The target was a LysR family substrate-binding domain-containing protein from Thermomonosporaceae.

Target sequence: MSAATRRTRRAAQTAPRLVVTAKPGVATDLLRRILDTYATQPDAPATEIVLSGFGEQATMVRDGRADLAIVGSPFDDKGLDVEPLLSEPRVAALPVRHELTHRTTLSCHDIADLPVPRCPTSSAAIYAYWSGRDIASARTEDGMDEASATGPTVYDSAQLLEAVALGQAVALIPRSLAQRNSRADIAYRPVQDASPYLLGIAWRAGIRSTPIARLVRTAIEITAAGSEGVPGRELSGV

Starting binder sequence: DDDDDDDDDDDEFDREFRKARRASLFRSFRMLYKFYGPKYKFYASQGDWELLELLRREFRRERRELLRRYRDVFEED

Backbone model:
């Protein structure tokens, strides 16, 4: 078999591109690091990142528009396999003139009755999480009641931050989103009892694909090395 | 091509996921404690023993689910 024939055959049989979806921000930054490492591995297929908005990642994997997704908990994991990757604290994003900006740190109780941005695809559990009502101290009155929600509907992080800047809502967001979005019209405050923001990697349940398995392993190893072993790297954070 | 290649892919798939699942087990326990630790300290500082008991029940439930999810890792060894 000639070298030309082998080369032509190999080009015609190039492995399918893997499509990975994520929201803009920390999930995309993490995904880029994962894919850069993945690309150095033998026989790794080409990859493509597709950005998606709030609540879209799981659906895109289920309907085949993506092979994998970086997902934030909570989400509907029906039909998906998920491996956890990392966690980070959440902070309150406040209108810069909000009364709560006079405090250096907050609790979920402080924001429990304030308007919070809504995602149109939210379940009661997802709304409870993003409003800080997923912890017991915030649930003491009536639990999770979507009918009492008063915040604006938003479809992405940019709209969420604009709603906060306009004074329409207070938002409980990942610290990394706050770090990427320094704005004169928004103040950020730690929330001492807020549950963390959890990121994982998801794919369709039951798929047995070695390229996907290797990508998932790479993701776990990248995030394990960053948080596992170095004393002091796991800082006493917010 | 199709028949024998599928067997090799399954073995490689199992090896790759076994390695990943061991790393993920340690990570998942660390994430679990990182999630519940600050909550416990906060409620303890407030003297909210009823909320502490509810938190302990949630923690035990989540830990049990985590152990169940990774049962295959323990049985492999």
């Amino acid at each position: 078999m000639s070298a030309a024939t082998r080369r032509t055959r190999r080009a015609a049989q190039t492995a399918p591109r893997l499509v990975v979806t994520a929201k803009p921000g920390v999930a995309t930054d993490l995904l880029r690091r994962i894919l850069d490492t993945y690309a150095t591995q033998p026989d790794a297929p080409a990859t493509e990142i597709v950005l998606s908005g709030f609540g879209e990642q799981a659906t895109m994997v289920r309907d085949g528009r993506a092979d994998l997704a970086i997902v934030g908990s909570p989400f509907d994991d029906k039909g998906l396999d998920v491996e956890p990757l990392l966690s980070e604290p959440r902070v309150a994003a406040l209108p810069v003139r909000h009364e709560l900006t006079h405090r250096t740190t907050l609790s979920c109780h402080d924001i429990a009755d304030l308007p919070v941005p809504r995602c149109p695809t939210s379940s009661a559990a997802i709304y409870a999480y993003w409003s800080g009502r997923d912890i017991a101290s915030a649930r003491t009155e009536d639990g999770m009641d979507e009918a009492s929600a008063t915040g604006p509907t938003v479809y992405d992080s940019a709209q969420l931050l604009e709603a906060v800047a306009l004074g329409q809502a207070v938002a409980l967001i990942p610290r990394s989103l706050a770090q990427r979005n320094s704005r004169a019209d928004i103040a950020y405050r730690p929330v001492q009892d807020a549950s963390p923001y959890l990121l994982g990697i998801a794919w369709r349940a039951g798929i047995r694909s070695t390229p996907i398995a290797r990508l998932v392993r790479t993701a776990i190893e990248i995030t394990a090395a960053g948080s596992e072993g170095v004393p002091g790297r796991e800082l006493s954070g917010v | 091509d199709d028949d024998d290649d599928d067997d090799d892919d399954d073995d490689e798939f199992d090896r790759e996921f076994r390695k990943a699942r061991r790393a993920s087990l340690f990570r998942s326990f660390r994430m679990l404690y990182k999630f519940y630790g600050p909550k416990y300290k906060f409620y303890a500082s407030q003297g909210d023993w009823e909320l502490l008991e509810l938190l302990r029940r949630e923690f035990r439930r989540e830990r049990r689910e985590l152990l169940r999810r990774y049962r295959d890792v323990f049985e492999e060894d």

All structures and outcomes described here were computed predictions, not measurements.

## Candidate 1

With leucine in place of binder Phe17 and isoleucine in place of Arg69, binding was expected to be on par with the starting design, which remained the current lead. That design could not be placed reliably on the target. Here Leu17 rested against target Trp203, while Ile69 found no lasting partner.

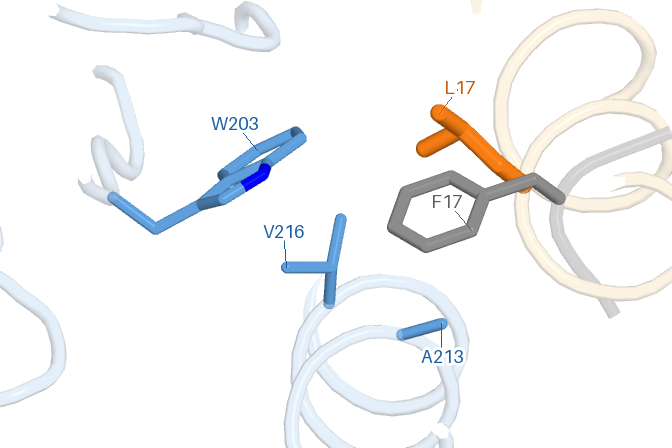
Leucine in place of Phe17 near target Trp203, Ala213 and Val216, with the old side chain gray, the new orange and target residues blue. The close-ups each come from a single predicted structure, whose polar contacts are dashed; some don't hold up in repeat predictions, and the text doesn't count them.

## Candidate 2

Carrying aspartate in place of Phe13 and isoleucine in place of Phe17, the design was probably a weaker binder than the current lead. Neither design docked convincingly, so contacts could not explain the difference.

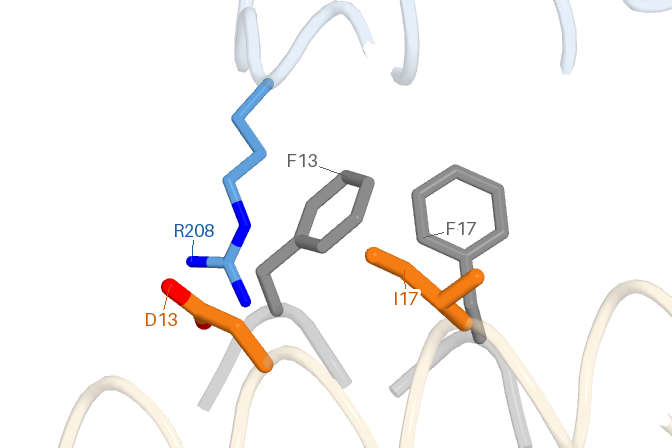
Aspartate at 13 and isoleucine at 17 with target Arg208, the old binder overlaid on the new pose.

## Candidate 3

Alanine in place of Arg21 and tyrosine in place of Phe42 were evaluated together, and the prediction was unfavorable. The binder's position again remained too uncertain to suggest a cause.

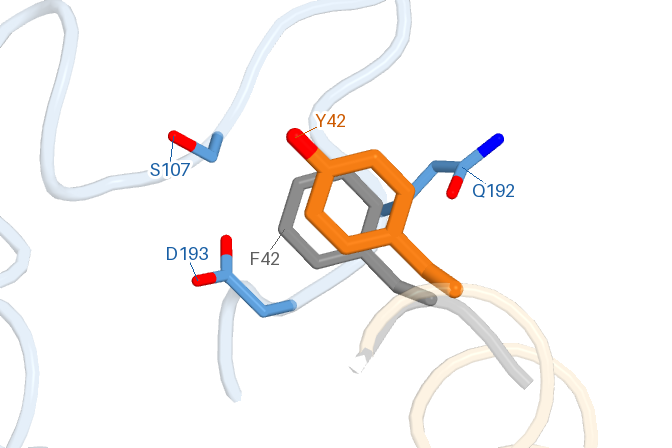
Tyrosine in place of Phe42 near target Ser107, Gln192 and Asp193.

## Candidate 4

Relative to the current lead, lysine in place of Glu16, glutamine in place of Arg27 and arginine in place of Ser28 gave an equivalent binder by prediction. Arg28 lay against target Pro84 and hydrogen-bonded to its backbone, but the other two made no persistent contact. None was kept.

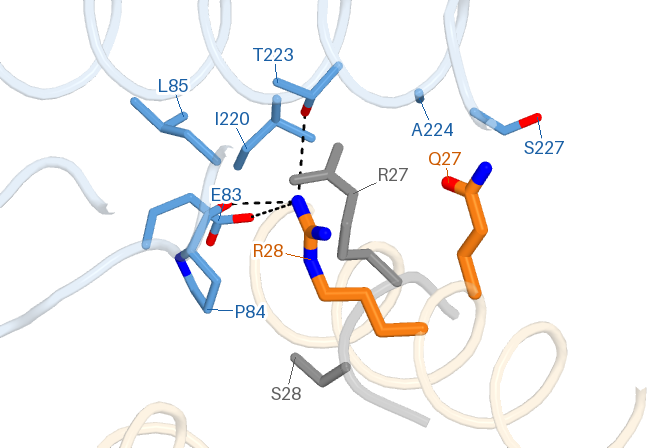
Glutamine at 27 and arginine at 28, with target residues including Pro84 and Ile220.

## Candidate 5

For methionine in place of Phe17, alanine in place of Lys19 and phenylalanine in place of Met31, the predicted verdict was favorable, and this candidate became the current lead. The binder now had a credible pose: Met17 packed against target Trp203 and Ala213, Ala19 met target Arg217, and Phe31 grazed target Leu85 and Leu86. Flexible methionine may have suited that nonpolar patch, and removing lysine may have eased repulsion from Arg217, but neither effect was isolated.

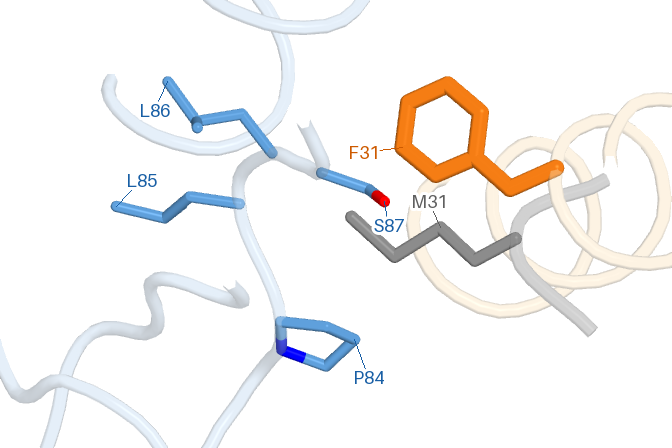
Phenylalanine in place of Met31 beside target Pro84 through Ser87.

## Candidate 6

With serine in place of Phe35 and aspartate in place of Tyr70, binding was expected to be weaker than the current lead's. Phe35 had packed against target Val238, and Tyr70 had hydrogen-bonded to target Glu83. Both contacts disappeared as the binder moved. Aspartate, normally unable to donate a hydrogen bond, was plausibly a poor partner for glutamate.

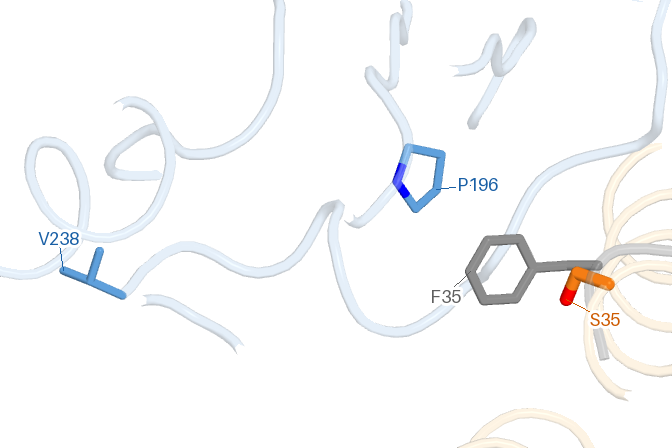
Serine in place of Phe35, with target Pro196 and Val238.

## Candidate 7

Carrying tyrosine in place of Phe13 and leucine in place of Arg69, the design probably bound no differently from the current lead, which was retained. Although the pose changed, Tyr13 preserved the ring's packing against target Arg208, Ser209 and Ala213. Leu69 gave up only a faint contact with target Pro84.

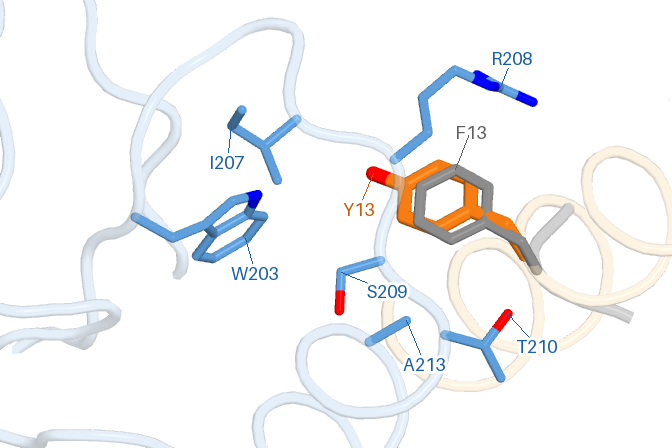
Tyrosine in place of Phe13 near target Arg208, Ser209 and Ala213.

## Candidate 8

Glutamate in place of Phe13 and alanine in place of Asp14 were assessed together, and the prediction was strongly unfavorable. Phe13 had covered target Arg208, Ser209 and Ala213, while Asp14 had formed a salt bridge with Arg208. Without them, no reliable pose remained, suggesting that the ring, the charge pair or both anchored this end of the helix.

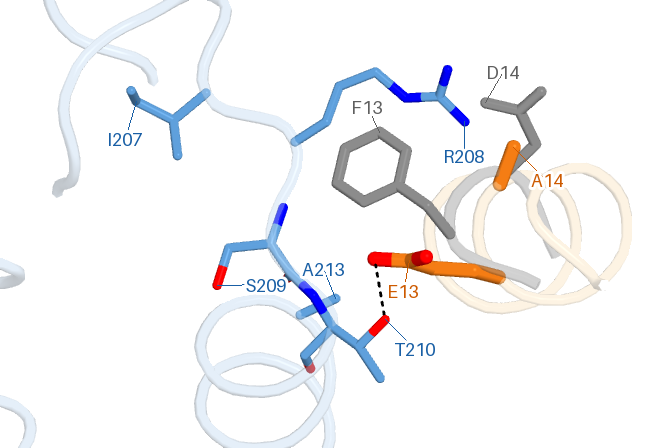
Glutamate at 13 and alanine at 14, with target Ile207 through Thr210 and Ala213.

## Candidate 9

Relative to the current lead, arginine in place of Lys34, valine in place of Phe35 and lysine in place of Leu54 yielded a comparable predicted binder and were not adopted. The binder shifted, losing Lys34's light touch on target Leu235 and Val238 and Phe35's packing on Val238. Those contacts were apparently dispensable. Position 54 had no stable partner either way.

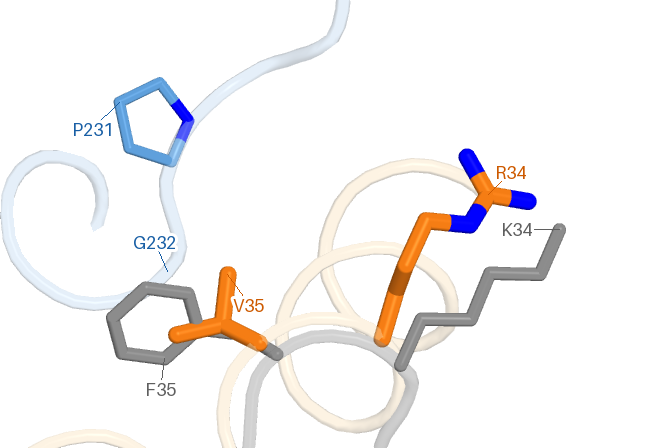
Valine at 35 and arginine at 34 with target Pro231 and Gly232, the old binder overlaid on the new pose.

## Candidate 10

For alanine in place of Glu12, methionine in place of Ser24 and phenylalanine in place of Lys34, the computed verdict was unfavorable. Ala12 lost the salt bridge to target Arg214 and only brushed target Thr210. Met24 kept contact with target Ile220 and reached Pro84, but lacked serine's hydrogen bond to target Glu83. Phe34 engaged nothing consistently. The lost polar pairs may have outweighed a new salt bridge from binder Glu62 to target Arg233 in the altered pose.

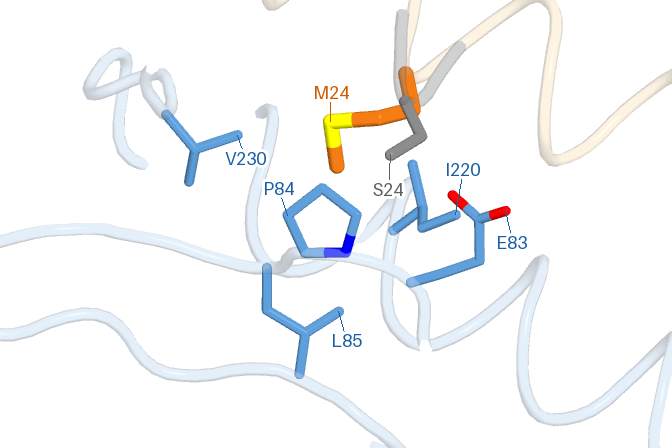
Methionine in place of Ser24 near target Glu83, Pro84 and Ile220.

## Candidate 11

With tyrosine in place of Phe13 and phenylalanine in place of Leu66, binding was expected to be stronger, making this the current lead. Tyr13 kept the same partners, and position 66 had no steady ones before or after. However, the binder resettled: its Asp9 backbone hydrogen-bonded to target Thr210, and Phe31 packed against target Pro84 and Leu85. Since Tyr13 also appeared in the neutral candidate 7, it could not be credited alone.

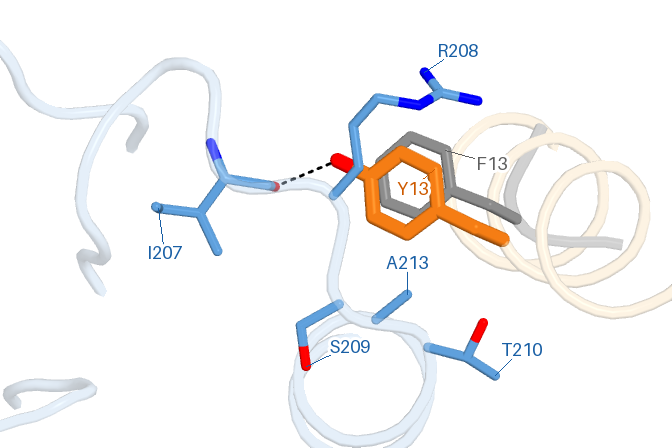
Tyrosine in place of Phe13 beside target Ile207 through Thr210 and Ala213.

## Candidate 12

Carrying isoleucine in place of Ala23, leucine in place of Arg27 and aspartate in place of Gly37, the design was probably a stronger binder and became the current lead. Ile23 reached target Ile220 and Glu221, where alanine had made no lasting contact. Leu27 still packed against target Ala224 but surrendered arginine's hydrogen bonds to target Thr223 and the Pro84 and Ile220 backbones. Position 37 stayed unengaged. Elsewhere, binder Tyr43 met target Asp193, while Lys39 lost its salt bridge to target Asp134. Added nonpolar packing may have more than repaid the polar losses.

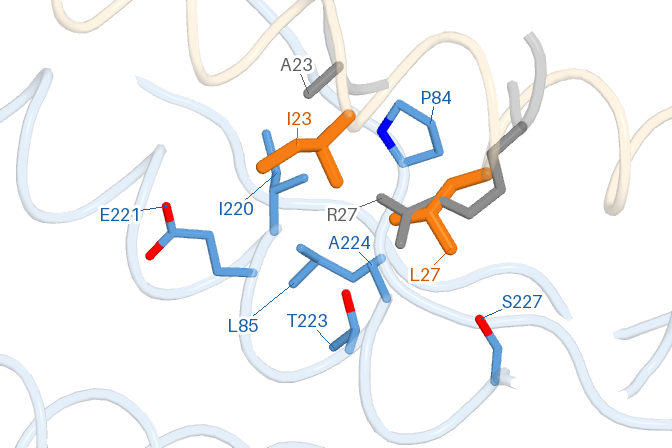
Leucine at 27 and isoleucine at 23 near target Ile220, Glu221 and Ala224.

## Candidate 13

Tryptophan in place of Phe42 and phenylalanine in place of Leu51 were evaluated together, and the predicted effect was unfavorable. Trp42 retained target Ser107, Gln192 and Asp193 as partners. Leu51 had only skimmed target Ala136, whereas Phe51 packed against Ile135, Ala138 and Arg139. These broader contacts did not explain the decline.

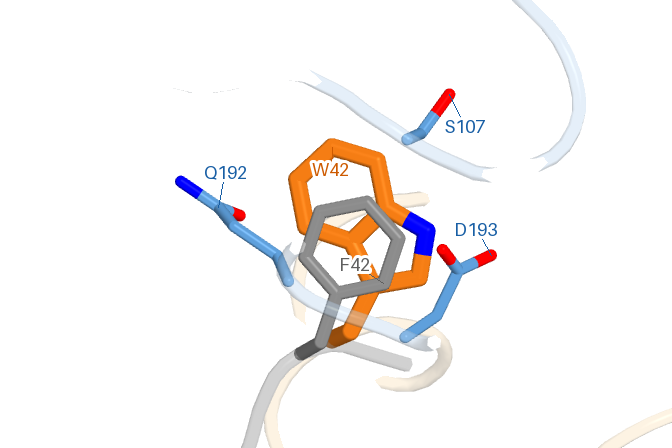
Tryptophan in place of Phe42 beside target Ser107, Gln192 and Asp193.

## Candidate 14

Relative to the current lead, isoleucine in place of Leu54 and lysine in place of Arg69 made a better predicted binder, and both were carried forward. Position 54 exchanged a marginal contact with target Ile135 for packing against Arg139. Lys69 kept the hydrogen bond to the target Val82 backbone but lost the salt bridge to Glu83. Isoleucine's fit may have helped, though the substitutions were not separated.

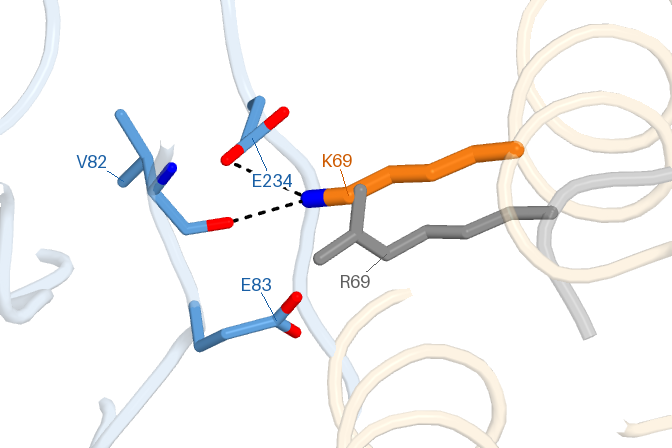
Lysine in place of Arg69, with target Val82, Glu83 and Glu234.

## Candidate 15

For methionine in place of Phe35 and tryptophan in place of Tyr43, the modelled verdict was unfavorable. Phe35 had by now come to lie against target Ser195 and Pro196, whereas methionine reached only Pro196. Trp43 preserved both packing and hydrogen bonding with target Asp193, but binder Lys39 lost its bond to that residue's backbone. A looser grip on this loop was a possible cause.

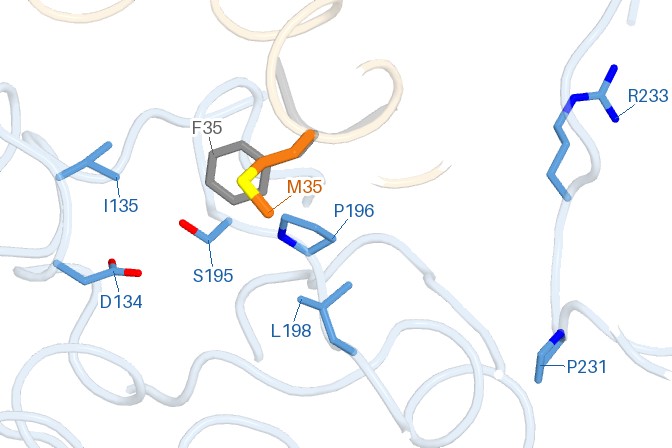
Methionine in place of Phe35, with target residues including Ser195 and Pro196.

## Candidate 16

With glutamine in place of Lys39 and tyrosine in place of Phe59, binding was expected to be weaker than the current lead's. Lysine had packed against target Ile135, Asp193 and Ser195 and hydrogen-bonded to the latter two. The shorter, neutral glutamine kept only the Asp193 packing. In the shifted pose, Tyr59 gained contact with target Leu235, while binder Leu55 left Ile135. Losing lysine's network plausibly mattered most.

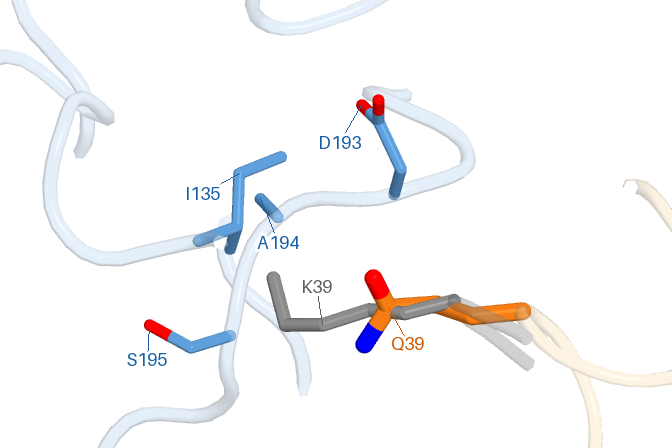
Glutamine in place of Lys39 near target Ile135 and Asp193 through Ser195.

## Candidate 17

Carrying threonine in place of Glu16, lysine in place of Arg30 and arginine in place of Pro38, the design was probably a weaker binder than the current lead. Thr16 packed against target Ala213, Arg214 and Arg217 but could not reproduce glutamate's salt bridges to those arginines. Lys30 grazed target Ser227 and Glu228, and Arg38 hydrogen-bonded to the target Ala194 backbone. As the binder moved, Leu51 and Ile54 gained packing on target Ser137 and Ala136, respectively, but Lys39 lost its hydrogen bonds to target Asp193 and Ser195. The polar losses may have dominated.

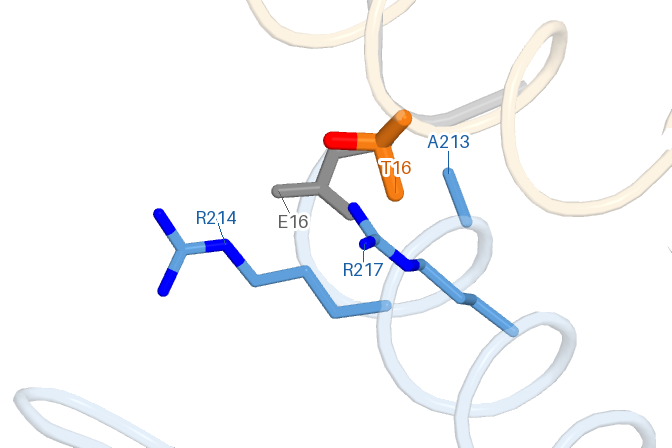
Threonine in place of Glu16 beside target Ala213, Arg214 and Arg217.

## What the predictions favored

Candidate 14 was the best overall, with a confidently modelled interface and predicted binding far better than the starting design's.

Final binder sequence: DDDDDDDDDDDEYDREMRAARRISLFLSFRFLYKFYDPKYKFYASQGDWELLEILRREFRRERREFLRKYRDVFEED

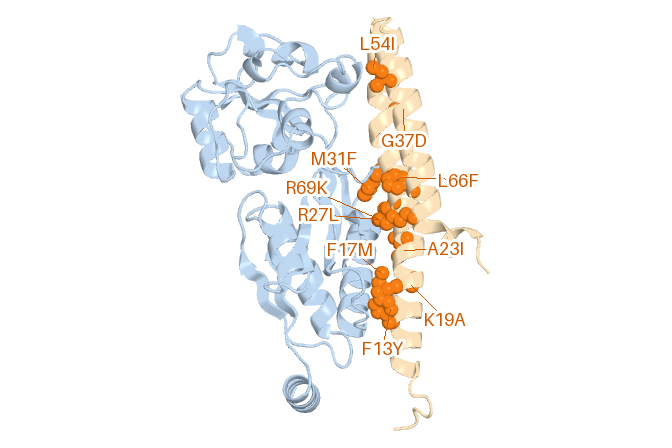
The final complex, with the target pale blue, the binder pale orange and side chains differing from the start as orange spheres.

The predictions favored a long first helix pairing acids with the target's arginines: binder Asp10 and Asp14 with Arg208, Glu12 with Arg214, and Glu16 with Arg214 and Arg217. Alongside them, they favored an aromatic ring at 13, methionine at 17 against target Trp203, small alanines at 19 and 20, and aliphatic side chains at 23 and 27 against target Ile220 and Ala224.

Target Glu83 was met by polar donors, binder Arg21, Ser24 and Tyr70, while Phe31 covered the adjoining strand and Lys69 bonded to its backbone. The target loop from Gln192 to Pro196 suited binder Lys39 flanked by the rings of Phe35, Phe42 and Tyr43. On the second helix, aliphatic residues at 51, 54 and 55 met target Arg139 and Ile135.

Although substitutions were only tested in groups, the predictions argued against an acid at 13 or 70, neutralizing the acids at 12, 14 or 16, replacing Ser24 or Lys39, and enlarging the rings at 42 or 43 to tryptophan.